# Changes to a minibinder against sporulation protein YqfC

The starting design is a 63-residue minibinder against sporulation protein YqfC from Lactonifactor. Every structure and outcome here comes from computation, not from an assay.

Target: MKHKKPKKLAGDIVNTLQIPRDLAYRDVVVTIVGSSELYIENYKSILEYEDWGILVQTKKGKIRVEGRNLKIEYYTSEEMKIQGCILHVYHE

Starting design: GSLLPFPVRVGGEEYPFPVPEDVDLEDVAAAVLRAIERVDDPSLERAFILFHSYLREAARRRQ

The binder lays its second helix against the target's strands. Leu50 rests on target Ile46, Leu47, Glu48 and Tyr49, and Ile49 on target Tyr49 and Tyr75. His52 hydrogen-bonds to target Tyr75, Ser53 to the backbone of target Ile46, and Arg60 to that of target Lys44. Salt bridges join Glu45 to target Lys71 and Arg46 to target Glu50. Throughout, residues belong to the binder unless marked as the target's.

## Round 1: Gly1Pro/Ile36Val/Glu57Asp

Gly1 has no steady target contact, Ile36 grazes target Tyr75, and Glu57 brushes target Lys44 and Ser45. The variant is predicted to stick about as well as the starting design, which stays. The pose shifts and Asp57 settles against target Ser45, with no evident net benefit.

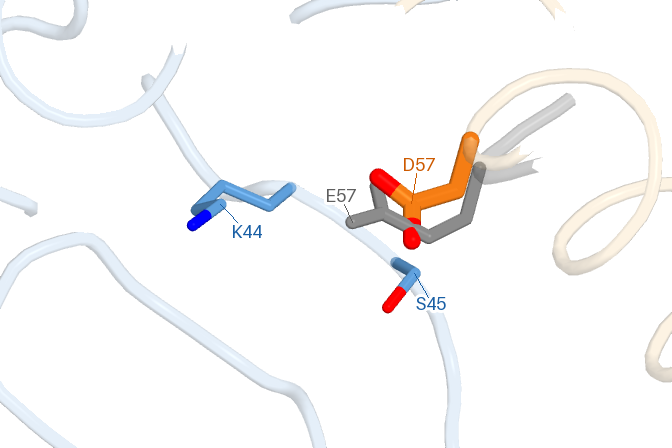
Glu57Asp (old side chain gray, new orange) beside target Lys44 and Ser45 (blue), with the old binder laid onto the new pose. Throughout, dashed lines are the polar contacts of just the one model drawn; only those that persist from model to model count as bonds in the text.

## Round 2: Arg46Phe/Ile49Leu/Arg60Met

Arg46 pairs with target Glu50, Ile49 meets target Tyr49 and Tyr75, and Arg60 bonds to the target backbone. With these changes, modelled binding is far looser. No reliable pose emerges. Losing both arginines' polar contacts could explain this, as could leucine's different branching.

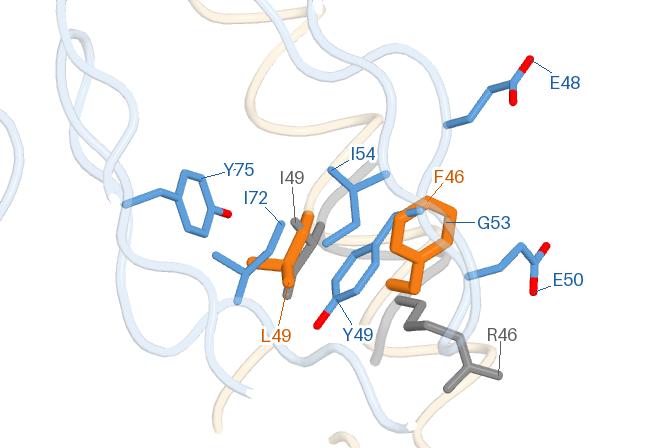
Arg46Phe/Ile49Leu overlaid on the earlier pose, near target Tyr49, Glu50 and Tyr75.

## Round 3: Ile36Met/Leu50Phe/Glu57Asp

Leu50 lies along target Ile46 through Tyr49, while Ile36 and Glu57 make only glancing contact. The changes are expected to render the binder far less potent at binding. Its placement becomes uncertain, perhaps because an aromatic ring is too bulky for leucine's site.

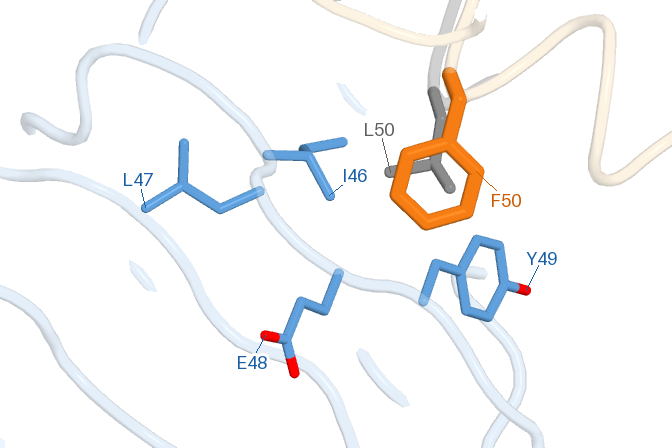
Leu50Phe overlaid on the earlier pose, beside target Ile46 through Tyr49.

## Round 4: Pro16Glu/Arg56Met/Glu57Asp

Pro16, in the second strand, has no steady target contact. Arg56 leans on target Ser77, and Glu57 brushes target Lys44 and Ser45. With these changes the complex is predicted to be more stable, and all three carry forward.

The pose shifts: Asp57 meets target Lys44, and the Gly11 backbone gains a hydrogen bond to target Glu50, which Arg46 leaves. Glu16 and Met56 hold no steady contact. The more negative binder may better suit the region around target Lys44, but no single change can be credited.

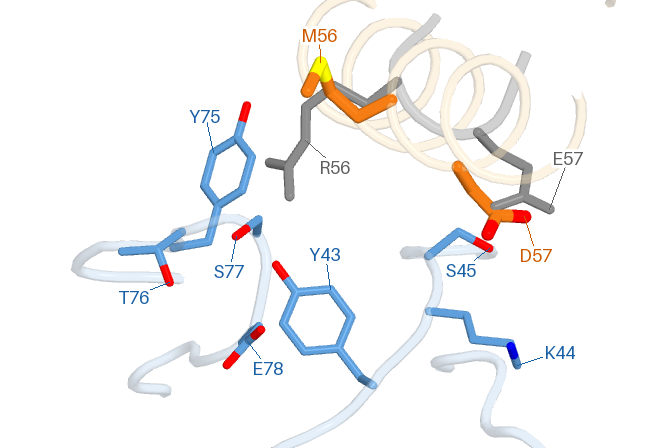
Arg56Met/Glu57Asp near target Lys44, Ser45, Tyr75 and Ser77.

## Round 5: Leu50Phe/His52Val

Leu50 covers target Ile46 through Tyr49, and His52 both rests against and hydrogen-bonds to target Tyr75. For predicted binding, the pair is strongly detrimental compared with the best design so far. No dependable pose remains. Valine's side chain cannot hydrogen-bond, and phenylalanine may again crowd the target strand.

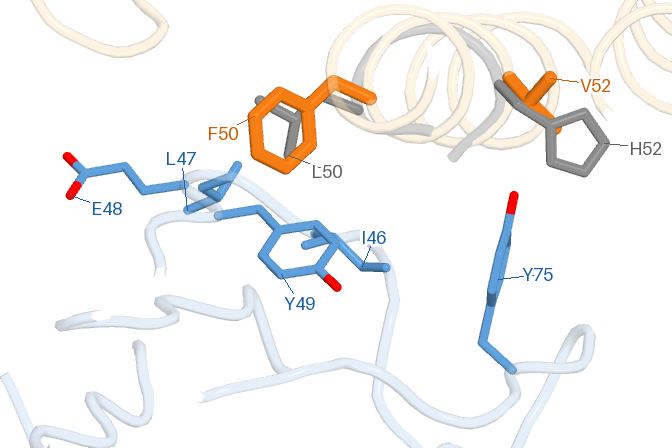
Leu50Phe/His52Val overlaid on the earlier pose, with target Ile46 through Tyr49 and Tyr75.

## Round 6: Gly1Pro/Val28Ala/His52Ala

Gly1 and first-helix Val28 have no steady target partner, whereas His52 engages target Tyr75. The computed verdict is a probable large impairment. None of the new residues holds the target, and although Leu33 now reaches target Tyr75, that apparently cannot replace the histidine's ring and hydrogen bond.

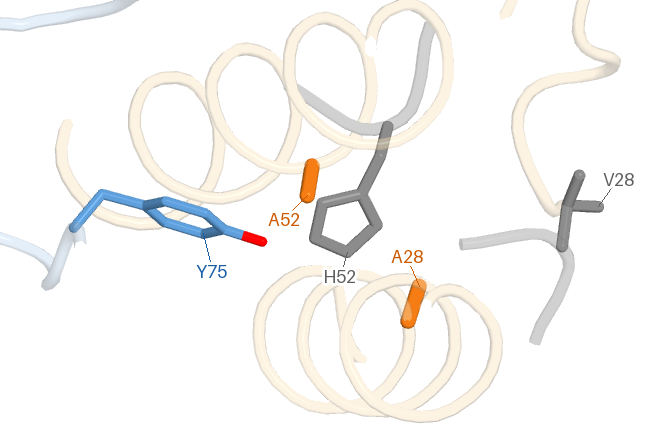
Val28Ala/His52Ala with target Tyr75.

## Round 7: Arg46Gln/Ile49Asn/Leu50Ala

All three original residues touch target Tyr49, with Ile49 and Leu50 forming the interface's nonpolar centre. The variant is predicted to stick far worse than the best design so far. It cannot be placed reliably, plausibly because smaller or more polar side chains bury too little hydrophobic surface.

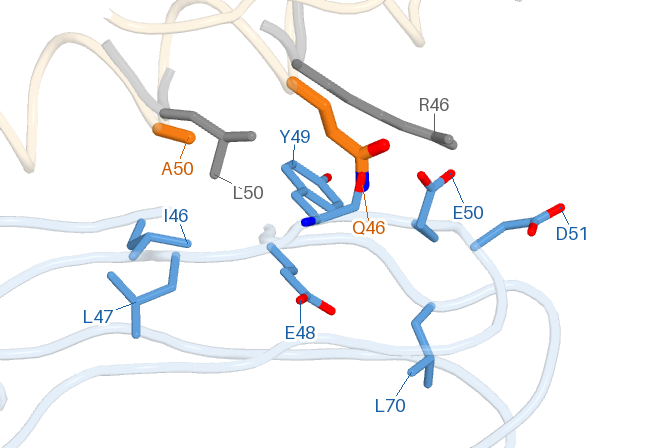
Arg46Gln/Leu50Ala overlaid on the earlier pose, along target Ile46 through Asp51.

## Round 8: Gly1Pro/Val28Ala/Phe48Leu

Gly1, Val28 and second-helix Phe48 all lack steady target contact. With these changes the binder is modelled to bind more tightly, and all three are kept.

The new residues also stay off the target, though Ser53 gains contact with target Ser45, so the benefit may be indirect. Gly1Pro/Val28Ala being acceptable here points to His52Ala as the likely cause of the loss in round 6.

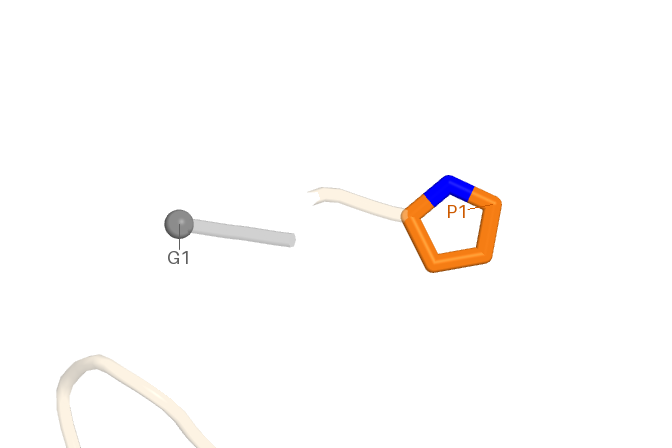
Gly1Pro, with the old binder laid onto the new pose and no target residue close enough to draw.

## Round 9: Arg9Lys/His52Ser/Tyr54Gln

Arg9 skims target Glu50, Tyr54 skims target Ser45, and His52 bonds to target Tyr75. The changes are expected to leave the binder far less potent at binding than the best design so far. The pose is unresolved. Serine is polar but may be too small to stand in for histidine.

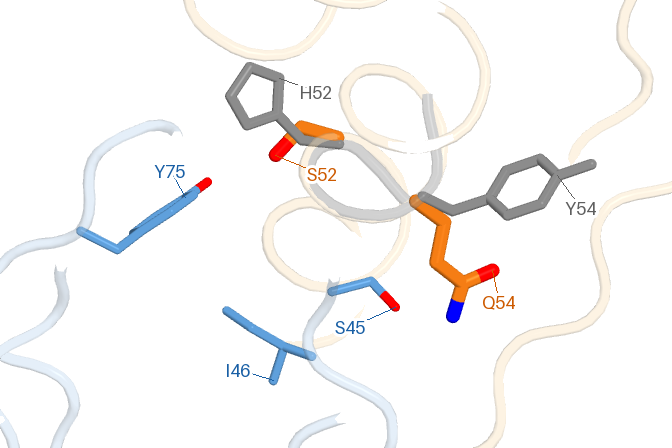
His52Ser/Tyr54Gln overlaid on the earlier pose, near target Ser45, Ile46 and Tyr75.

## Round 10: Pro5Val/Ala29Ile

Neither Pro5, in the first strand, nor Ala29, in the first helix, steadily touches the target. Once the binder acquires these changes, the predicted complex is more stable, and both carry forward.

Neither new residue contacts the target, and Leu50 loses touch with target Tyr49, so contacts do not explain the gain. Valine's preference for strands and isoleucine's added bulk might firm up the binder's fold.

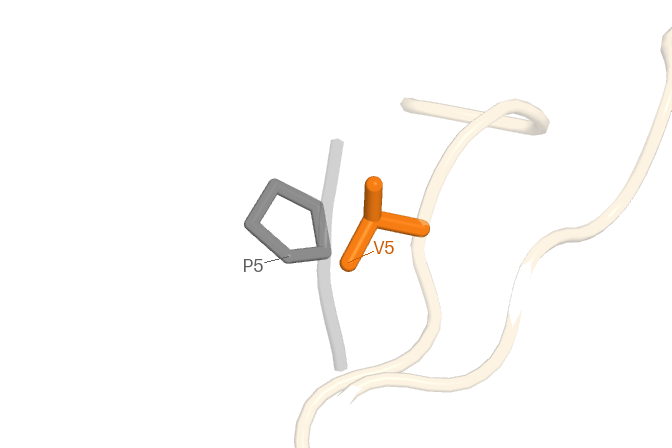
Pro5Val, with no target residue close enough to draw.

## Round 11: Leu33Asn/Ile36Val/Phe51His

First-helix Leu33 and second-helix Phe51 have no lasting target contact, and Ile36 grazes target Tyr75. As far as predicted binding goes, the set is severely detrimental. None of the replacements engages the target, and Arg46 loses a salt bridge it has by now formed with target Asp51. Added polarity may disturb the packing behind the binding helix.

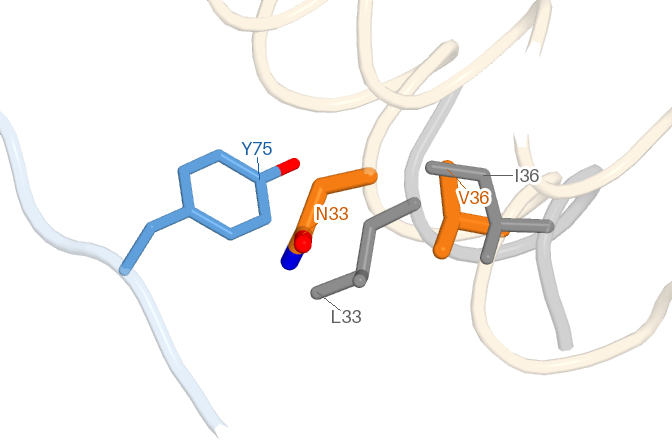
Leu33Asn/Ile36Val with target Tyr75.

## Round 12: Ile49Glu/Tyr54His

Ile49 sits against target Tyr49 and Tyr75, while Tyr54 lightly touches target Ser45. The prediction is a probable major impairment relative to the best design so far. No trustworthy pose appears. Burying a carboxylate against two aromatic rings is likely costly, though Tyr54His may contribute.

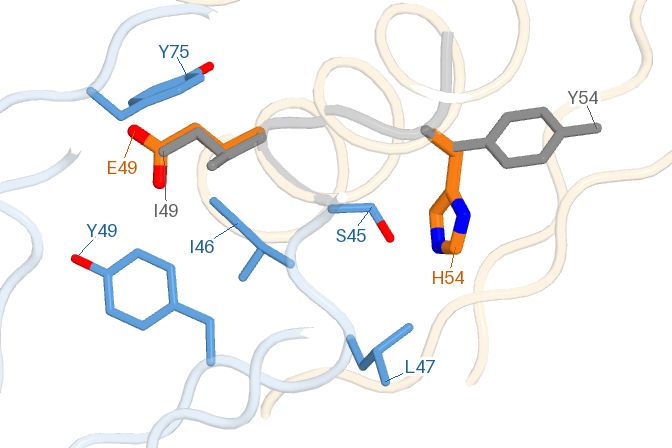
Ile49Glu/Tyr54His overlaid on the earlier pose, near target Ser45, Tyr49 and Tyr75.

## Round 13: Leu33Asn/Ile36Val

Leu33 has no steady target partner, and Ile36 just reaches target Tyr75. This binder is predicted to stick about as well as the best design so far, which stays. Val36 keeps the faint contact, and Asn33 makes none. Round 11 differs only by Phe51His, which therefore accounts for that drop, at least alongside these two changes. Phe51 probably supports the fold.

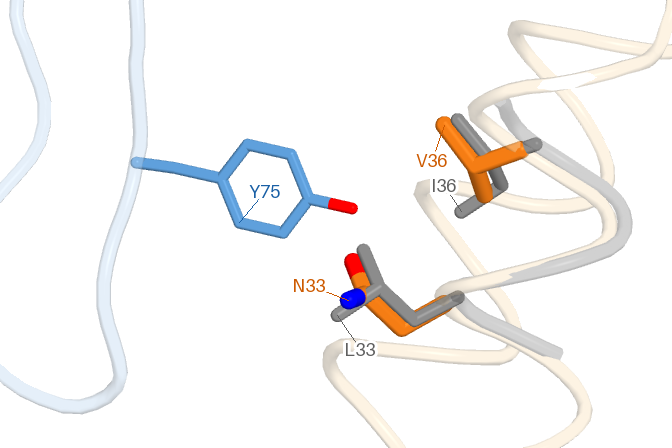
Leu33Asn/Ile36Val shown with target Tyr75.

## Round 14: Ser43Asp/Ser53Ala/Asp57Arg

Ser43 has no steady target contact, and Ser53 bonds to the backbone of target Ile46. Asp57 rests on target Lys44 and now hydrogen-bonds to target Tyr25. With these changes, computed binding is far looser. The pose becomes uncertain. Alanine lacks serine's hydroxyl, and arginine may repel target Lys44.

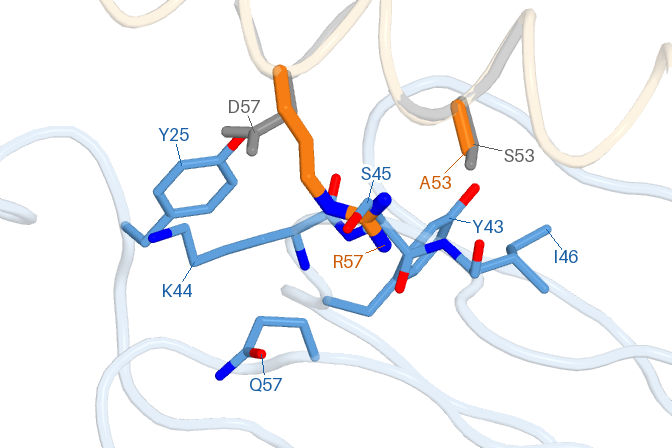
Ser53Ala/Asp57Arg overlaid on the earlier pose, near target Tyr25, Lys44 and Ile46.

## Round 15: Arg60His/Arg62Pro

Arg60 now lies against target Ala24 and Tyr25, bonding to the former's backbone, while Arg62 has no steady partner. The pair is expected to render the binder less potent at binding. The pose shifts, His60 only grazes target Ser77, and Pro62 stays off the target. Histidine probably lacks arginine's reach, and proline may fray the helix end.

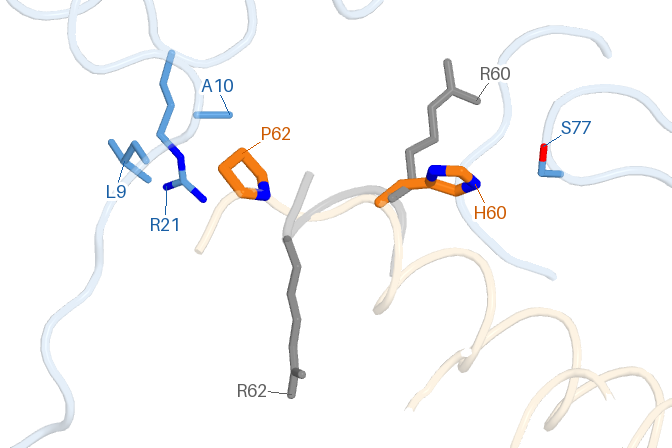
Arg60His/Arg62Pro with target Leu9, Ala10, Arg21 and Ser77, the old binder laid onto the new pose.

## Round 16: Arg46Lys/Ser53Ile/Arg60Tyr

Arg46 engages target Tyr49 and Asp51, Ser53 nestles against target Ser45 and Ile46, and Arg60 holds target Ala24 and Tyr25. Given these changes, the complex is predicted to be far less stable.

In a different pose, Lys46 keeps arginine's contacts. Ile53 meets target Tyr43, Ile46 and Tyr75, and Tyr60 moves to target Ser77. Both lose their hydrogen bonds to the target backbone, for which the new packing apparently cannot compensate.

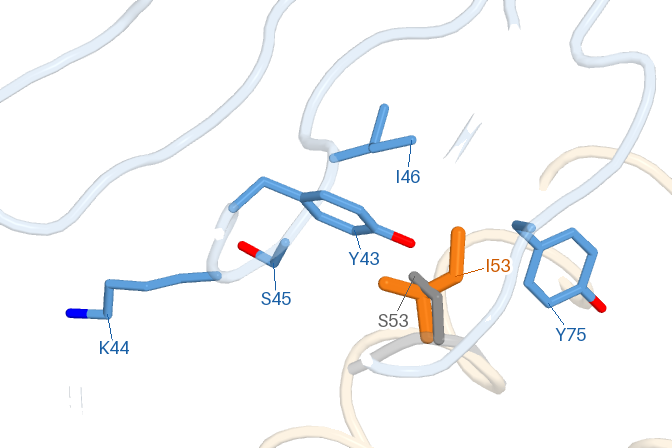
Ser53Ile near target Tyr43, Ile46 and Tyr75, the old binder laid onto the new pose.

## Round 17: Leu50Tyr/Ser53Glu

Leu50 covers target Ile46 through Glu48, and Ser53 bonds to the same strand. For modelled binding, the pair is heavily detrimental. The binder finds no convincing placement, suggesting there is little room for larger side chains so close to the target backbone.

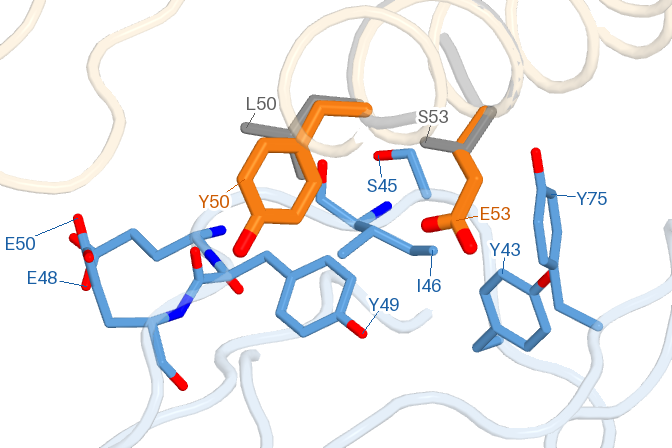
Leu50Tyr/Ser53Glu overlaid on the earlier pose, near target Ser45, Ile46, Glu48 and Tyr49.

## Round 18: Arg46Asp/Ser53Ile

Arg46 pairs with target Asp51, and Ser53 bonds to the backbone of target Ile46. The prediction is a probable steep loss against the best design so far. No pose is well defined. Aspartate likely repels target Asp51, while isoleucine has no hydroxyl to offer the backbone.

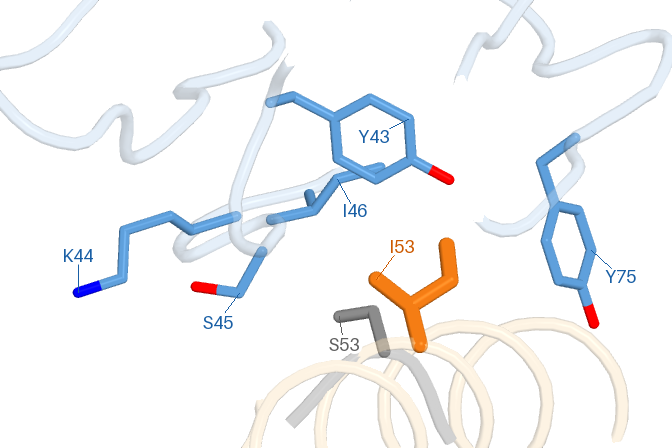
Ser53Ile beside target Tyr43 through Ile46 and Tyr75.

## Round 19: Asp40Thr/His52Ala/Arg60Ala

Loop residue Asp40 has no steady target contact, His52 holds target Tyr75, and Arg60 holds target Ala24 and Tyr25. This binder is predicted to stick far worse than the best design so far. Its position is unresolved, plausibly because the alanines remove two hydrogen-bonding anchors at once.

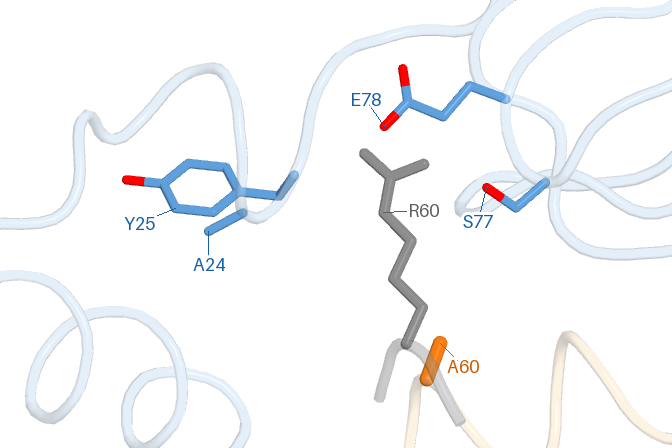
Arg60Ala with target Ala24, Tyr25, Ser77 and Glu78.

## The final design and what the target favors

The overall best is the design from round 10, predicted to bind far better than the start. It carries Gly1Pro/Pro5Val/Pro16Glu/Val28Ala/Ala29Ile/Phe48Leu/Arg56Met/Glu57Asp, and its interface is modelled with confidence.

Final design: PSLLVFPVRVGGEEYEFPVPEDVDLEDAIAAVLRAIERVDDPSLERALILFHSYLMDAARRRQ

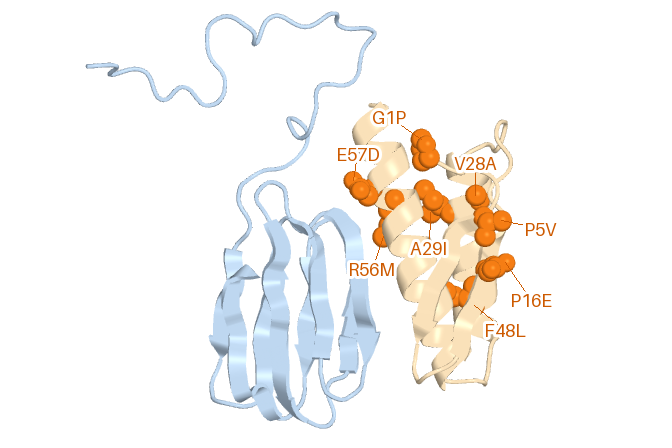
The final complex, with the target pale blue, the binder pale orange, and side chains that differ from the start as orange spheres.

The predictions favor a helix with a medium-sized aliphatic centre: Ile49 against target Tyr49 and Tyr75, and Leu50 along target Ile46 through Glu48. Beside it they favor closely fitted hydrogen bonds, from the His52 ring to target Tyr75 and from small Ser53 to the backbone of target Ile46. Every variant altering one of these four fares far worse, although each also carries other changes.

Around this centre, the predictions favor a positive residue at 46 for target Asp51, aspartate at 57 for target Tyr25 and Lys44, and arginine at 60 to reach the backbone of target Ala24. In the final model, Met56 also rests on target Tyr75 and Ser77, and the Gly11 backbone bonds to target Glu50. Arg61 sits near the like-charged target Lys44, an untested possible liability.

Most retained changes lie off the interface, which suggests that support for the helix matters too. The predictions argue against aromatic bulk at 50, polar residues at 49, small replacements for His52, larger ones for Ser53, charge reversal at 46 or 57, and histidine in place of Phe51.